Researcher: The target is coenzyme PQQ synthesis protein D, or PqqD, from Actinomycetes, possibly just one domain of it. Its sequence is: MVTFAARVILTETEHGTVLLDERTGRYWITNDTATTVLRSFAEGGTVLDAASALCESNPGLDMNDAERDVTALLDQLRHGGLVLS

The starting minibinder is: LEEALESLFLANYEEGQAKNKFFDRMLTKKDVEKVGKKLFKRIKEAIKKDPSLRKELLEKRAEKLKELGFSPDLTEALNKIDDEAFEEALKEAQ

The predicted pose of the binder on its target:
């Protein structure tokens, strides 16, 4: 289960998501693909749930590749301090 | 409202991640507009918990935004919004 830090604002937009850390003023701008993953995490999804969602929205994407992509994104969020675990 | 937040984001653009399959696009004016609405929704929720905060945000805005945990840069941007626009943004937030 992935949990965003309370100070982080996720804003879905037409072409992606903006993540804003209100306490630092730092922000990240993602695309639609990342939005699929972030939405799954926000709904309480696991890495596997998010990878499945990626495959559903990208029919040619292999599940193993999707899982690696989700894990990489999660690692970036952790290094940015955006998630609790 | 939009212009104050846009200046903040442009000044701090270098905070983004290296380009990859998730971080390959640029900030747009619509992004700024939607982020602004979310920020005011957060402020409105704080006012629901402490109704006196609405008046304090008109009189001591910078001080109160800092107390709410907003960064110095974000506080400054929000403080540049005139009172009338600030109140209107609060009313529009859901």
């Amino acid at each position: 289960m992935v949990t965003f830090a309370a100070r982080v604002i996720l804003t879905e937009t037409e072409h992606g998501t903006v993540l804003l850390d209100e306490r630092t003023g730092r922000y990240w701008i993602t695309n639609d693909t990342a939005t699929t993953v972030l939405r799954s995490f926000a709904e309480g999804g696991t890495v596997l749930d998010a990878a499945s969602a990626l495959c559903e929205s990208n029919p040619g994407l292999d599940m193993n590749d999707a899982e690696r992509d989700v894990t990489a994104l999660l690692d970036q969020l952790r290094h940015g301090g955006l998630v609790l675990s | 409202l939009e212009e104050a937040l846009e200046s903040l984001f442009l000044a701090n653009y270098e905070e983004g991640q290296a380009k990859n399959k998730f971080f390959d696009r640029m900030l747009t004016k619509k992004d700024v507009e939607k982020v602004g609405k979310k920020l005011f929704k957060r402020i409105k929720e704080a006012i629901k918990k402490d109704p006196s905060l609405r008046k304090e945000l008109l009189e001591k805005r910078a001080e109160k935004l800092k107390e709410l945990g907003f960064s110095p840069d974000l506080t400054e941007a929000l403080n540049k919004i005139d009172d009338e626009a600030f109140e209107e943004a609060l009313k529009e937030a859901q």

Where does it sit?

Modeller: It covers the target's strands around Ile9 to Leu20 and Tyr27 to Thr30, the adjoining loops, and a helical patch including Ala34, Asp69 and Leu73. All the structures and outcomes we discuss are computed, not measured. Swaps are always in the binder, and each design is compared with the parent, the best so far.

Researcher: Is Phe9Leu + Leu27Gln harmful or helpful to the complex?

Modeller: Very harmful, by prediction. In the parent, Phe9 in the first helix lies against target Tyr27, and loop residue Leu27 touches target Ile29. The variant cannot be placed reliably, perhaps because both hydrophobic contacts suffer.

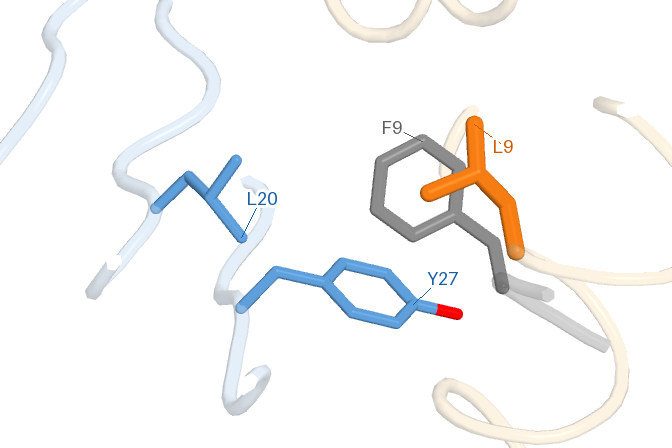
Phe9Leu near target Leu20 and Tyr27, with the old side chain gray, the new one orange and target residues blue. Only one of the repeated predictions is pictured each time, with dashes for its possible hydrogen bonds; the text counts only contacts that most of the models share.

Researcher: Would Phe9Leu + Arg25Leu + Arg42Lys bind weaker or stronger?

Modeller: Much weaker, most likely, with no dependable pose. The parent's loop residue Arg25 hydrogen-bonds to target Thr13 and the backbone of His15 and Thr30, which a leucine side chain cannot do. Arg42, in the second helix, forms a salt bridge with target Glu22. Any of the three swaps could be responsible.

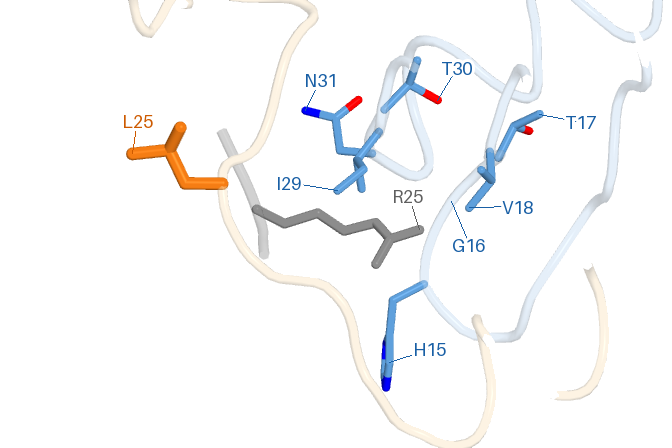
Arg25Leu laid onto the parent's pose, near target His15, Ile29 and Thr30.

Researcher: Does Glu14Gly + Phe70Tyr compromise binding?

Modeller: No, it's a predicted improvement and becomes the parent. Both positions are in loops. Glu14 has no steady contact, whereas Gly14 makes a backbone hydrogen bond with target Tyr27, possibly helped by glycine's flexibility. Tyr70 rests against target Glu22 as phenylalanine does.

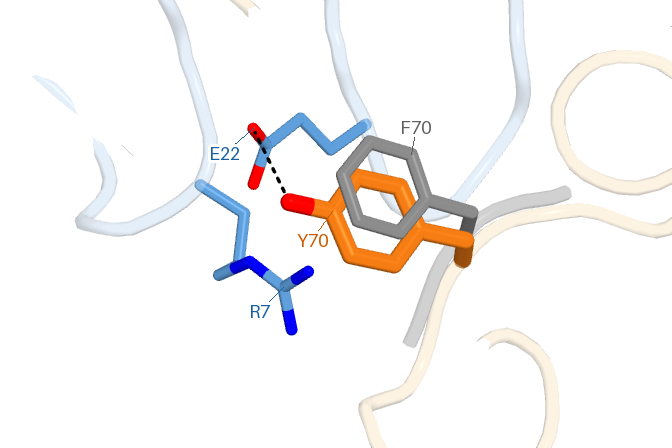
Phe70Tyr beside target Arg7 and Glu22.

Researcher: Is Leu8Ile + Leu58Met + Leu74Ile harmful or helpful?

Modeller: Helpful in the model, so all three carry forward. In the fifth helix, Leu74 meets only target Glu22, while Ile74 also reaches Leu20 and Gly25, suggesting that its branching fits better. Ile8 in the first helix only grazes the target, and position 58 in the third stays clear of it.

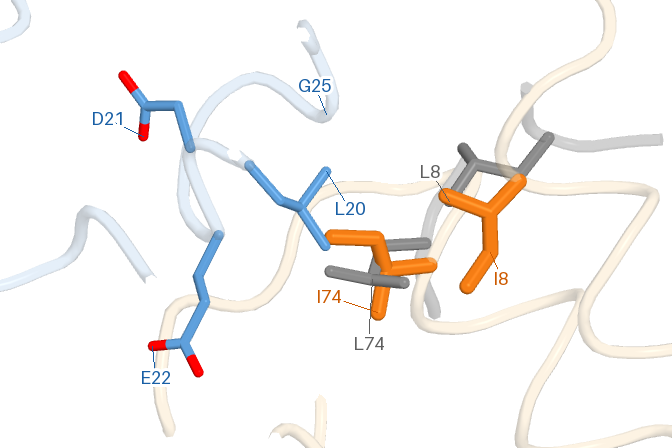
Leu74Ile and Leu8Ile near target Leu20, Glu22 and Gly25.

Researcher: Would Arg25Ala + Leu39Ser bind weaker or stronger?

Modeller: Far weaker, we'd expect, and its placement is uncertain. Alanine gives up Arg25's hydrogen bonds. In the second helix, a small polar serine replaces the leucine covering target Ile9 and Leu20. Either loss could be costly.

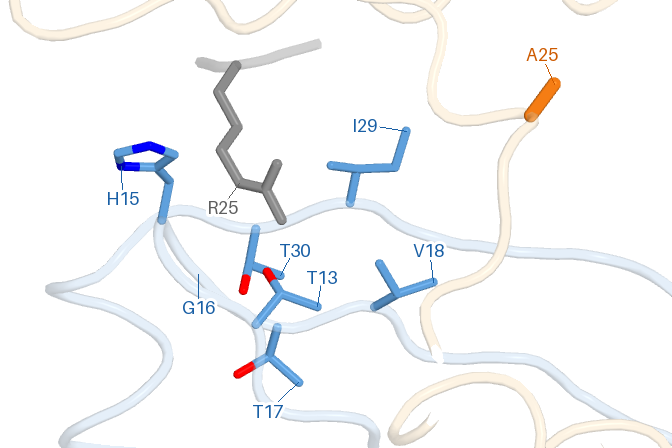
Arg25Ala laid onto the parent's pose, near target Thr13, His15 and Thr30.

Researcher: Does Lys21Glu + Asp31Asn compromise binding?

Modeller: Yes, severely, with no reliable complex predicted. Loop residue Lys21 forms a salt bridge with target Asp69, which glutamate would probably repel. Asp31, in the second helix, hydrogen-bonds to target Thr13, and losing its charge may also matter.

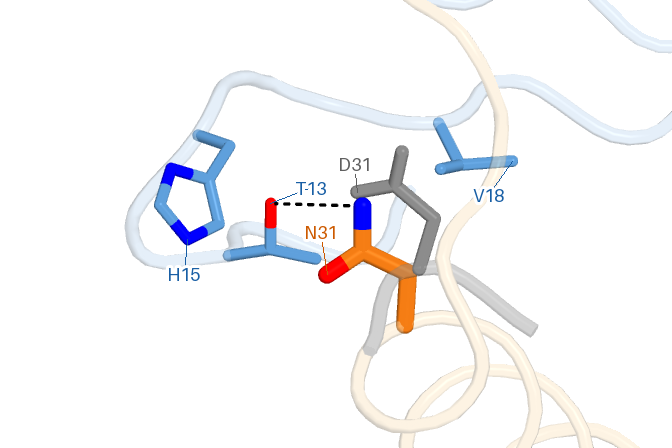
Asp31Asn near target Thr13, His15 and Val18.

Researcher: Is Phe22Tyr + Arg25Tyr harmful or helpful?

Modeller: Harmful, as computed. In the loop, Tyr22 keeps phenylalanine's contacts with target Thr33, Ala34, Asp69 and Leu73 and adds a hydrogen bond to Asp69's backbone. But Tyr25 merely brushes target Ile29. Arginine's hydrogen bonds disappear, along with those from binder Asp24 to target Asn31 and binder Asp31 to target Thr13.

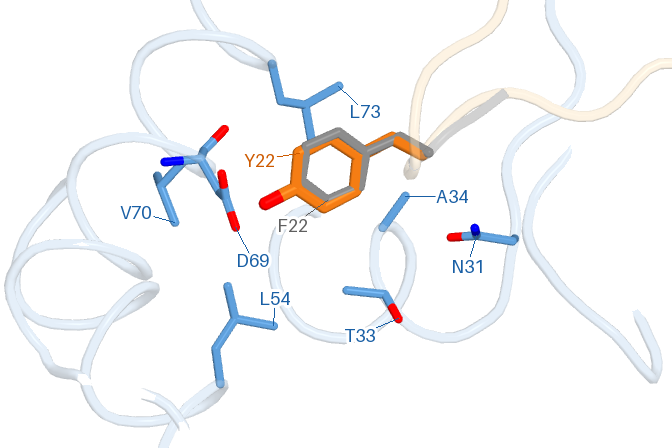
Phe22Tyr among target Thr33, Ala34, Asp69 and Leu73.

Researcher: Would Glu15Trp + Arg25Tyr bind weaker or stronger?

Modeller: Much weaker, most likely. Loop residue Trp15 reaches target Trp28 and Gln76, where glutamate has no lasting contact. Yet Tyr25 again barely engages, and the same neighbouring hydrogen bonds go. That repetition suggests Arg25 organizes this part of the interface.

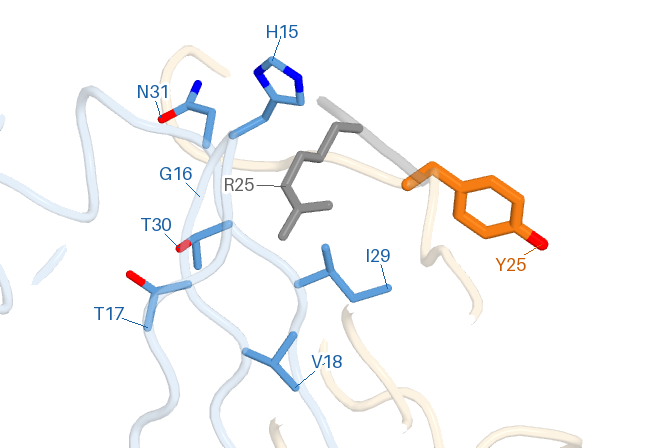
Arg25Tyr near target His15, Ile29 and Thr30.

Researcher: Does Phe9Asn + Phe22Trp + Tyr70His compromise binding?

Modeller: Yes, badly, according to the prediction, which finds no trustworthy pose. Asparagine removes the ring beside target Tyr27, tryptophan may crowd the helical patch, and histidine offers target Glu22 a smaller ring. Their effects cannot be separated.

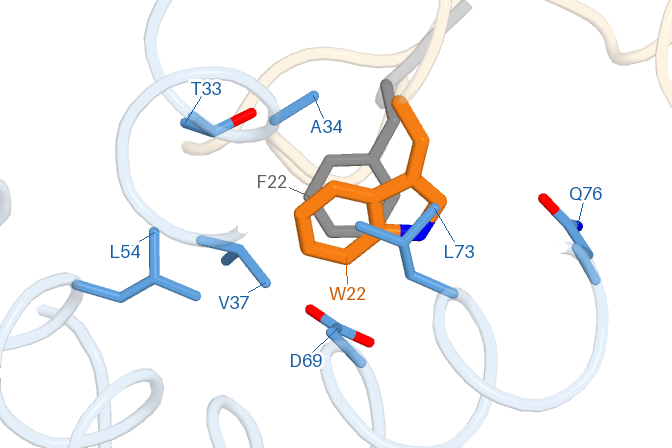
Phe22Trp near target Ala34, Val37 and Leu73.

Researcher: Is Gly69Ala + Ser71Pro harmful or helpful?

Modeller: Strongly harmful in the model, leaving the pose unresolved. The parent's Ser71 makes a backbone hydrogen bond with target Glu22, and Gly69 skims target Arg7, Glu22 and Arg23. Proline lacks a backbone NH and both swaps restrict the chain, so this loop may lose its fit.

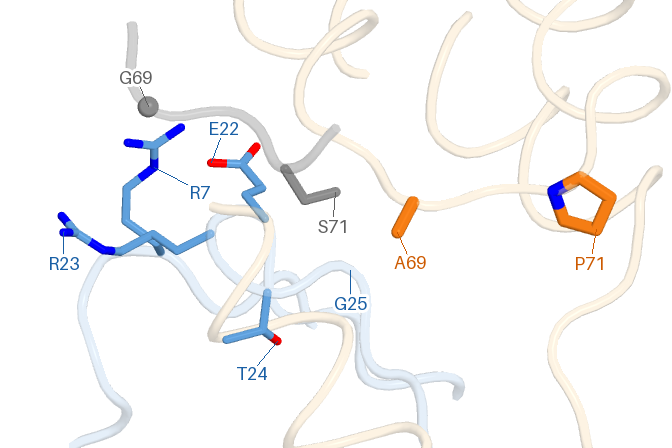
Ser71Pro and Gly69Ala laid onto the parent's pose, near target Arg7, Glu22 and Thr24.

Researcher: Would Tyr13Trp + Gly69Glu bind weaker or stronger?

Modeller: Far weaker is the prediction. Loop residue Tyr13 touches target Tyr27 and Ile29. Trp13 keeps only Tyr27, adding a backbone hydrogen bond, while binder Phe9 loses its hold there, perhaps displaced by the larger ring. Glu69 finds no steady partner.

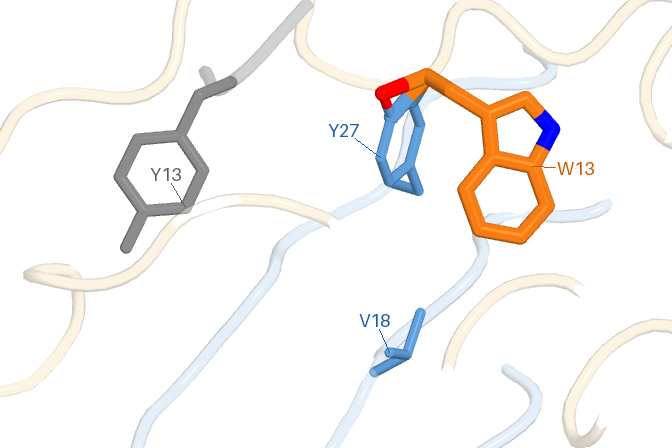
Tyr13Trp near target Val18 and Tyr27, with the parent laid onto the new pose.

Researcher: Does Asn12Asp + Asn20Ser compromise binding?

Modeller: No, it's predicted to roughly match the parent, which stays. Asp12 keeps the backbone hydrogen bond with target Tyr27 and the contact with Arg26, though not Gly25. Ser20 loses asparagine's hydrogen bond to target Gln76, so that loop contact seems dispensable.

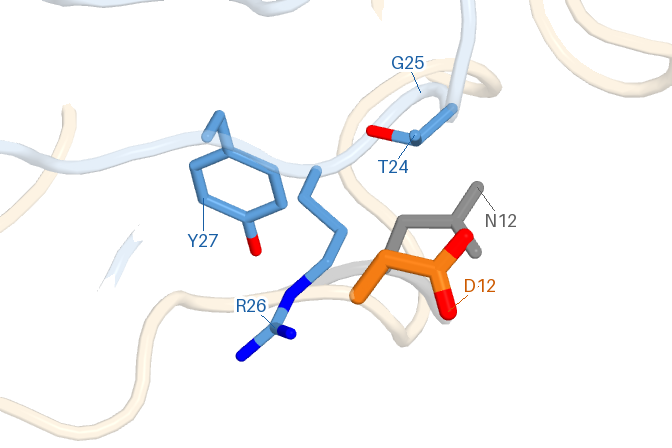
Asn12Asp beside target Gly25, Arg26 and Tyr27.

Researcher: Is Lys34Met + Lys60Asn harmful or helpful?

Modeller: Helpful, by prediction, and this becomes the parent. Met34 in the second helix leans on target Thr13 as lysine does, and loop position 60 has no steady contact either way. An uncharged chain may suit Thr13, but the contacts don't really explain the gain.

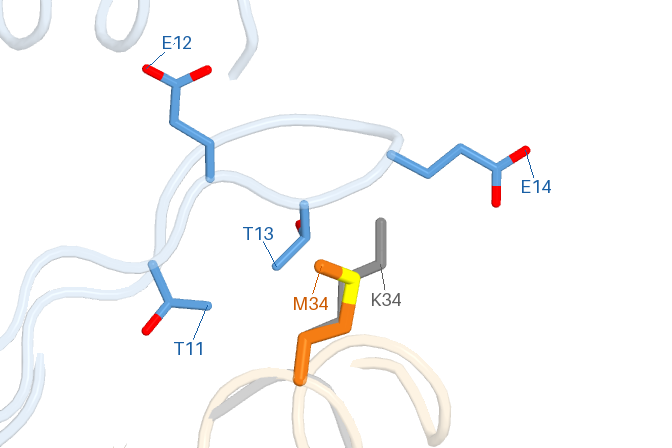
Lys34Met near target Thr11, Thr13 and Glu14.

Researcher: Would Phe9Trp + Phe22Ala bind weaker or stronger?

Modeller: Much weaker, most likely, and the pose shifts. Ala22 loses the helical patch and the backbone hydrogen bond with target Asn31. Trp9 leaves target Tyr27 and only grazes Gln76, while binder Asn12 also lets go of Tyr27. Two anchors appear to be disturbed together.

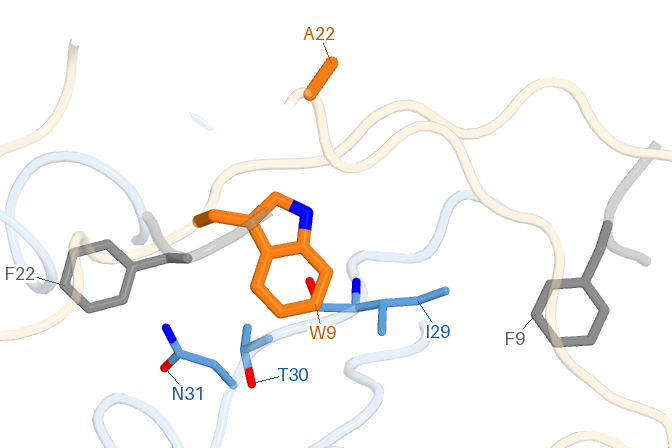
Phe22Ala and Phe9Trp with target Ile29, Thr30 and Asn31, the parent laid onto the new pose.

Researcher: Does Ala11Tyr + Ile74Met compromise binding?

Modeller: Yes, the model says it does. Met74 retains target Gly25 but loses Leu20 and Glu22, again suggesting that isoleucine's shape suits this spot. Loop residue Tyr11 loses alanine's faint touch on target Tyr27. A new salt bridge from binder Glu15 to target Arg26 apparently doesn't compensate.

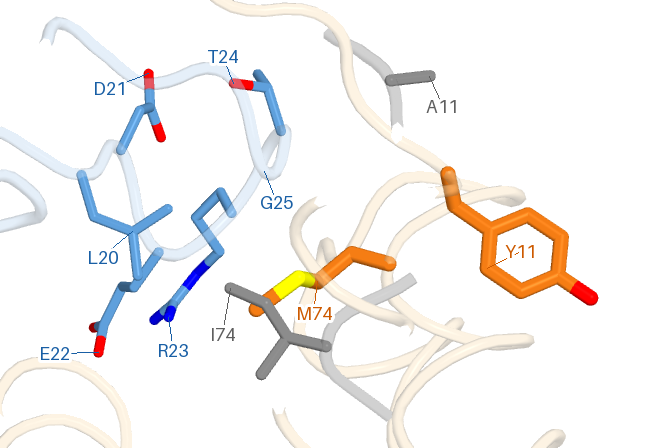
Ile74Met and Ala11Tyr, with target Leu20, Glu22 and Gly25.

Researcher: Is Ile8Leu + Tyr13Phe + Phe22His harmful or helpful?

Modeller: Harmful, as modelled. The smaller, more polar His22 keeps target Asn31 and Asp69 but loses Thr33, Ala34 and Leu73. The parent's Tyr13 spans target Tyr27, Trp28 and Ile29, hydrogen-bonding to Ile29's backbone, whereas Phe13 hardly reaches Tyr27. Position 8 remains marginal.

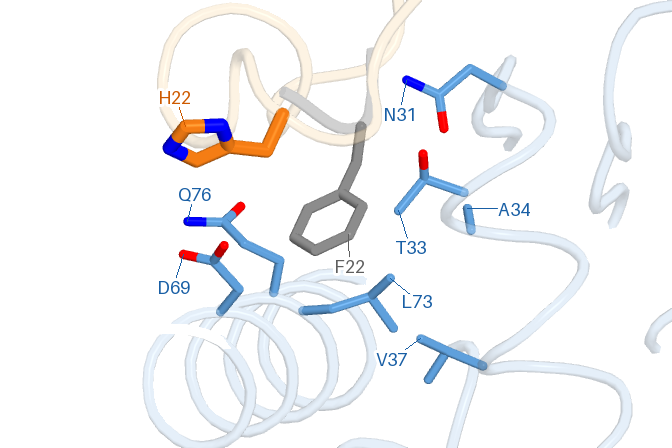
Phe22His among target Thr33, Ala34, Asp69 and Leu73.

Researcher: Would Tyr13Phe + Asp24Thr bind weaker or stronger?

Modeller: Weaker, we'd expect. Phe13 touches target Tyr27 and Ile29 but loses Trp28 and the hydrogen bond, suggesting that tyrosine's hydroxyl matters. In the same loop, Thr24 still hydrogen-bonds to target Asn31 but fits against it less closely.

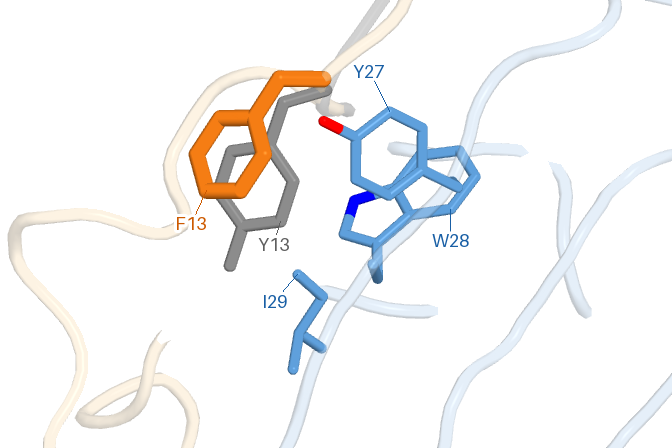
Tyr13Phe beside target Tyr27, Trp28 and Ile29.

Researcher: Does Phe22Tyr + Leu68Met compromise binding?

Modeller: Yes, in the prediction. Tyr22 again keeps its contacts and adds the hydrogen bond to target Asp69. At the end of the fourth helix, Met68 loses leucine's backbone hydrogen bond to target Arg7. That loss could explain it, or partly burying Tyr22's hydroxyl could carry a cost.

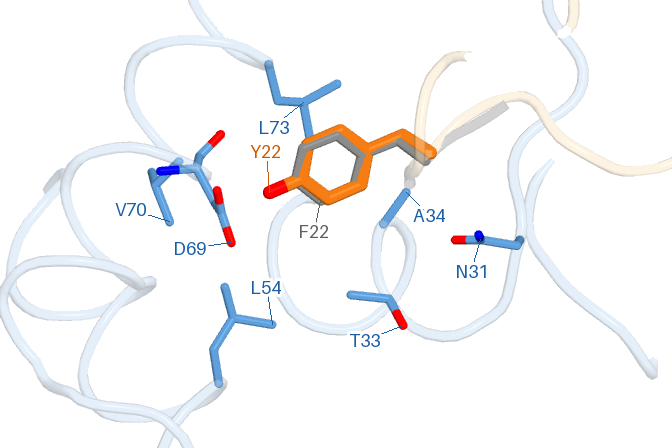
Phe22Tyr near target Ala34, Asp69 and Leu73.

Researcher: Is Lys21Arg + Arg42Lys harmful or helpful?

Modeller: Harmful, as computed, although the salt bridges to target Asp69 and Glu22 both survive. Arg21 reproduces lysine's contacts, but Lys42 loses arginine's hydrogen bond to the backbone of target Ala6. Charge alone seems insufficient at one or both positions.

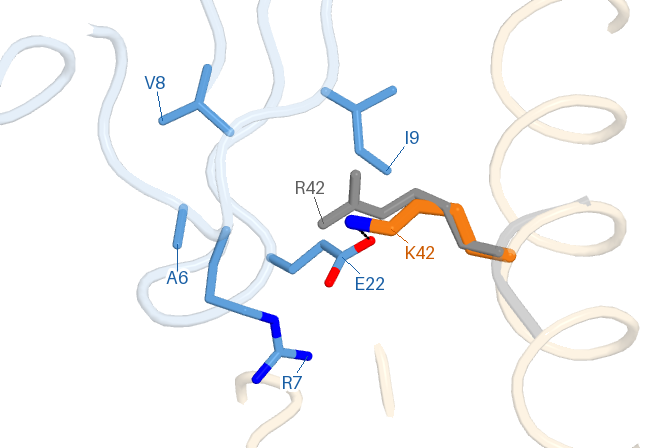
Arg42Lys among target Ala6, Arg7, Ile9 and Glu22.

Researcher: Which design is best overall?

Modeller: The one carrying Leu8Ile + Glu14Gly + Lys34Met + Leu58Met + Lys60Asn + Phe70Tyr + Leu74Ile. It is predicted to be far better than the start, with a confidently modelled interface. Its sequence is: LEEALESIFLANYGEGQAKNKFFDRMLTKKDVEMVGKKLFKRIKEAIKKDPSLRKELMENRAEKLKELGYSPDITEALNKIDDEAFEEALKEAQ

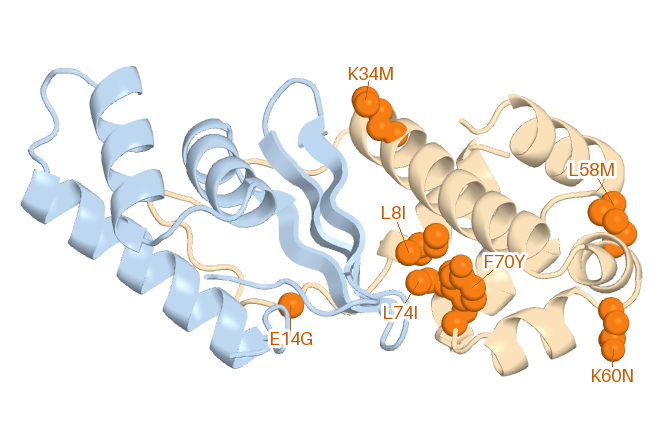
The whole final complex, with the target pale blue, the binder pale orange and side chains that differ from the start as orange spheres.

Researcher: What does this target want from a binder?

Modeller: The swaps come in groups, so individual preferences are inferences. Along the target's Tyr27 strand, the predictions favor binder Phe9, Tyr13 with its hydroxyl, and backbone hydrogen bonds from positions 12 and 14, with glycine at 14. On the helical patch they favor the hydrophobic ring of Phe22, alongside the unchanged Phe23 and the positive Lys21.

They also favor Arg25 for its hydrogen bonds, supported by Asp24 and Asp31, and Arg42, which reaches both target Glu22 and the backbone of Ala6. Hydrophobic Leu39 and branched Ile74 cover target Leu20, and Gly69 and Ser71 let their loop lie close to target Glu22.

They argue against replacing Arg25, resizing the rings at 9, 13 and 22, facing target Asp69 with a negative charge, or stiffening the loop around 71. Extra contacts elsewhere generally don't make up for a lost anchor in these models.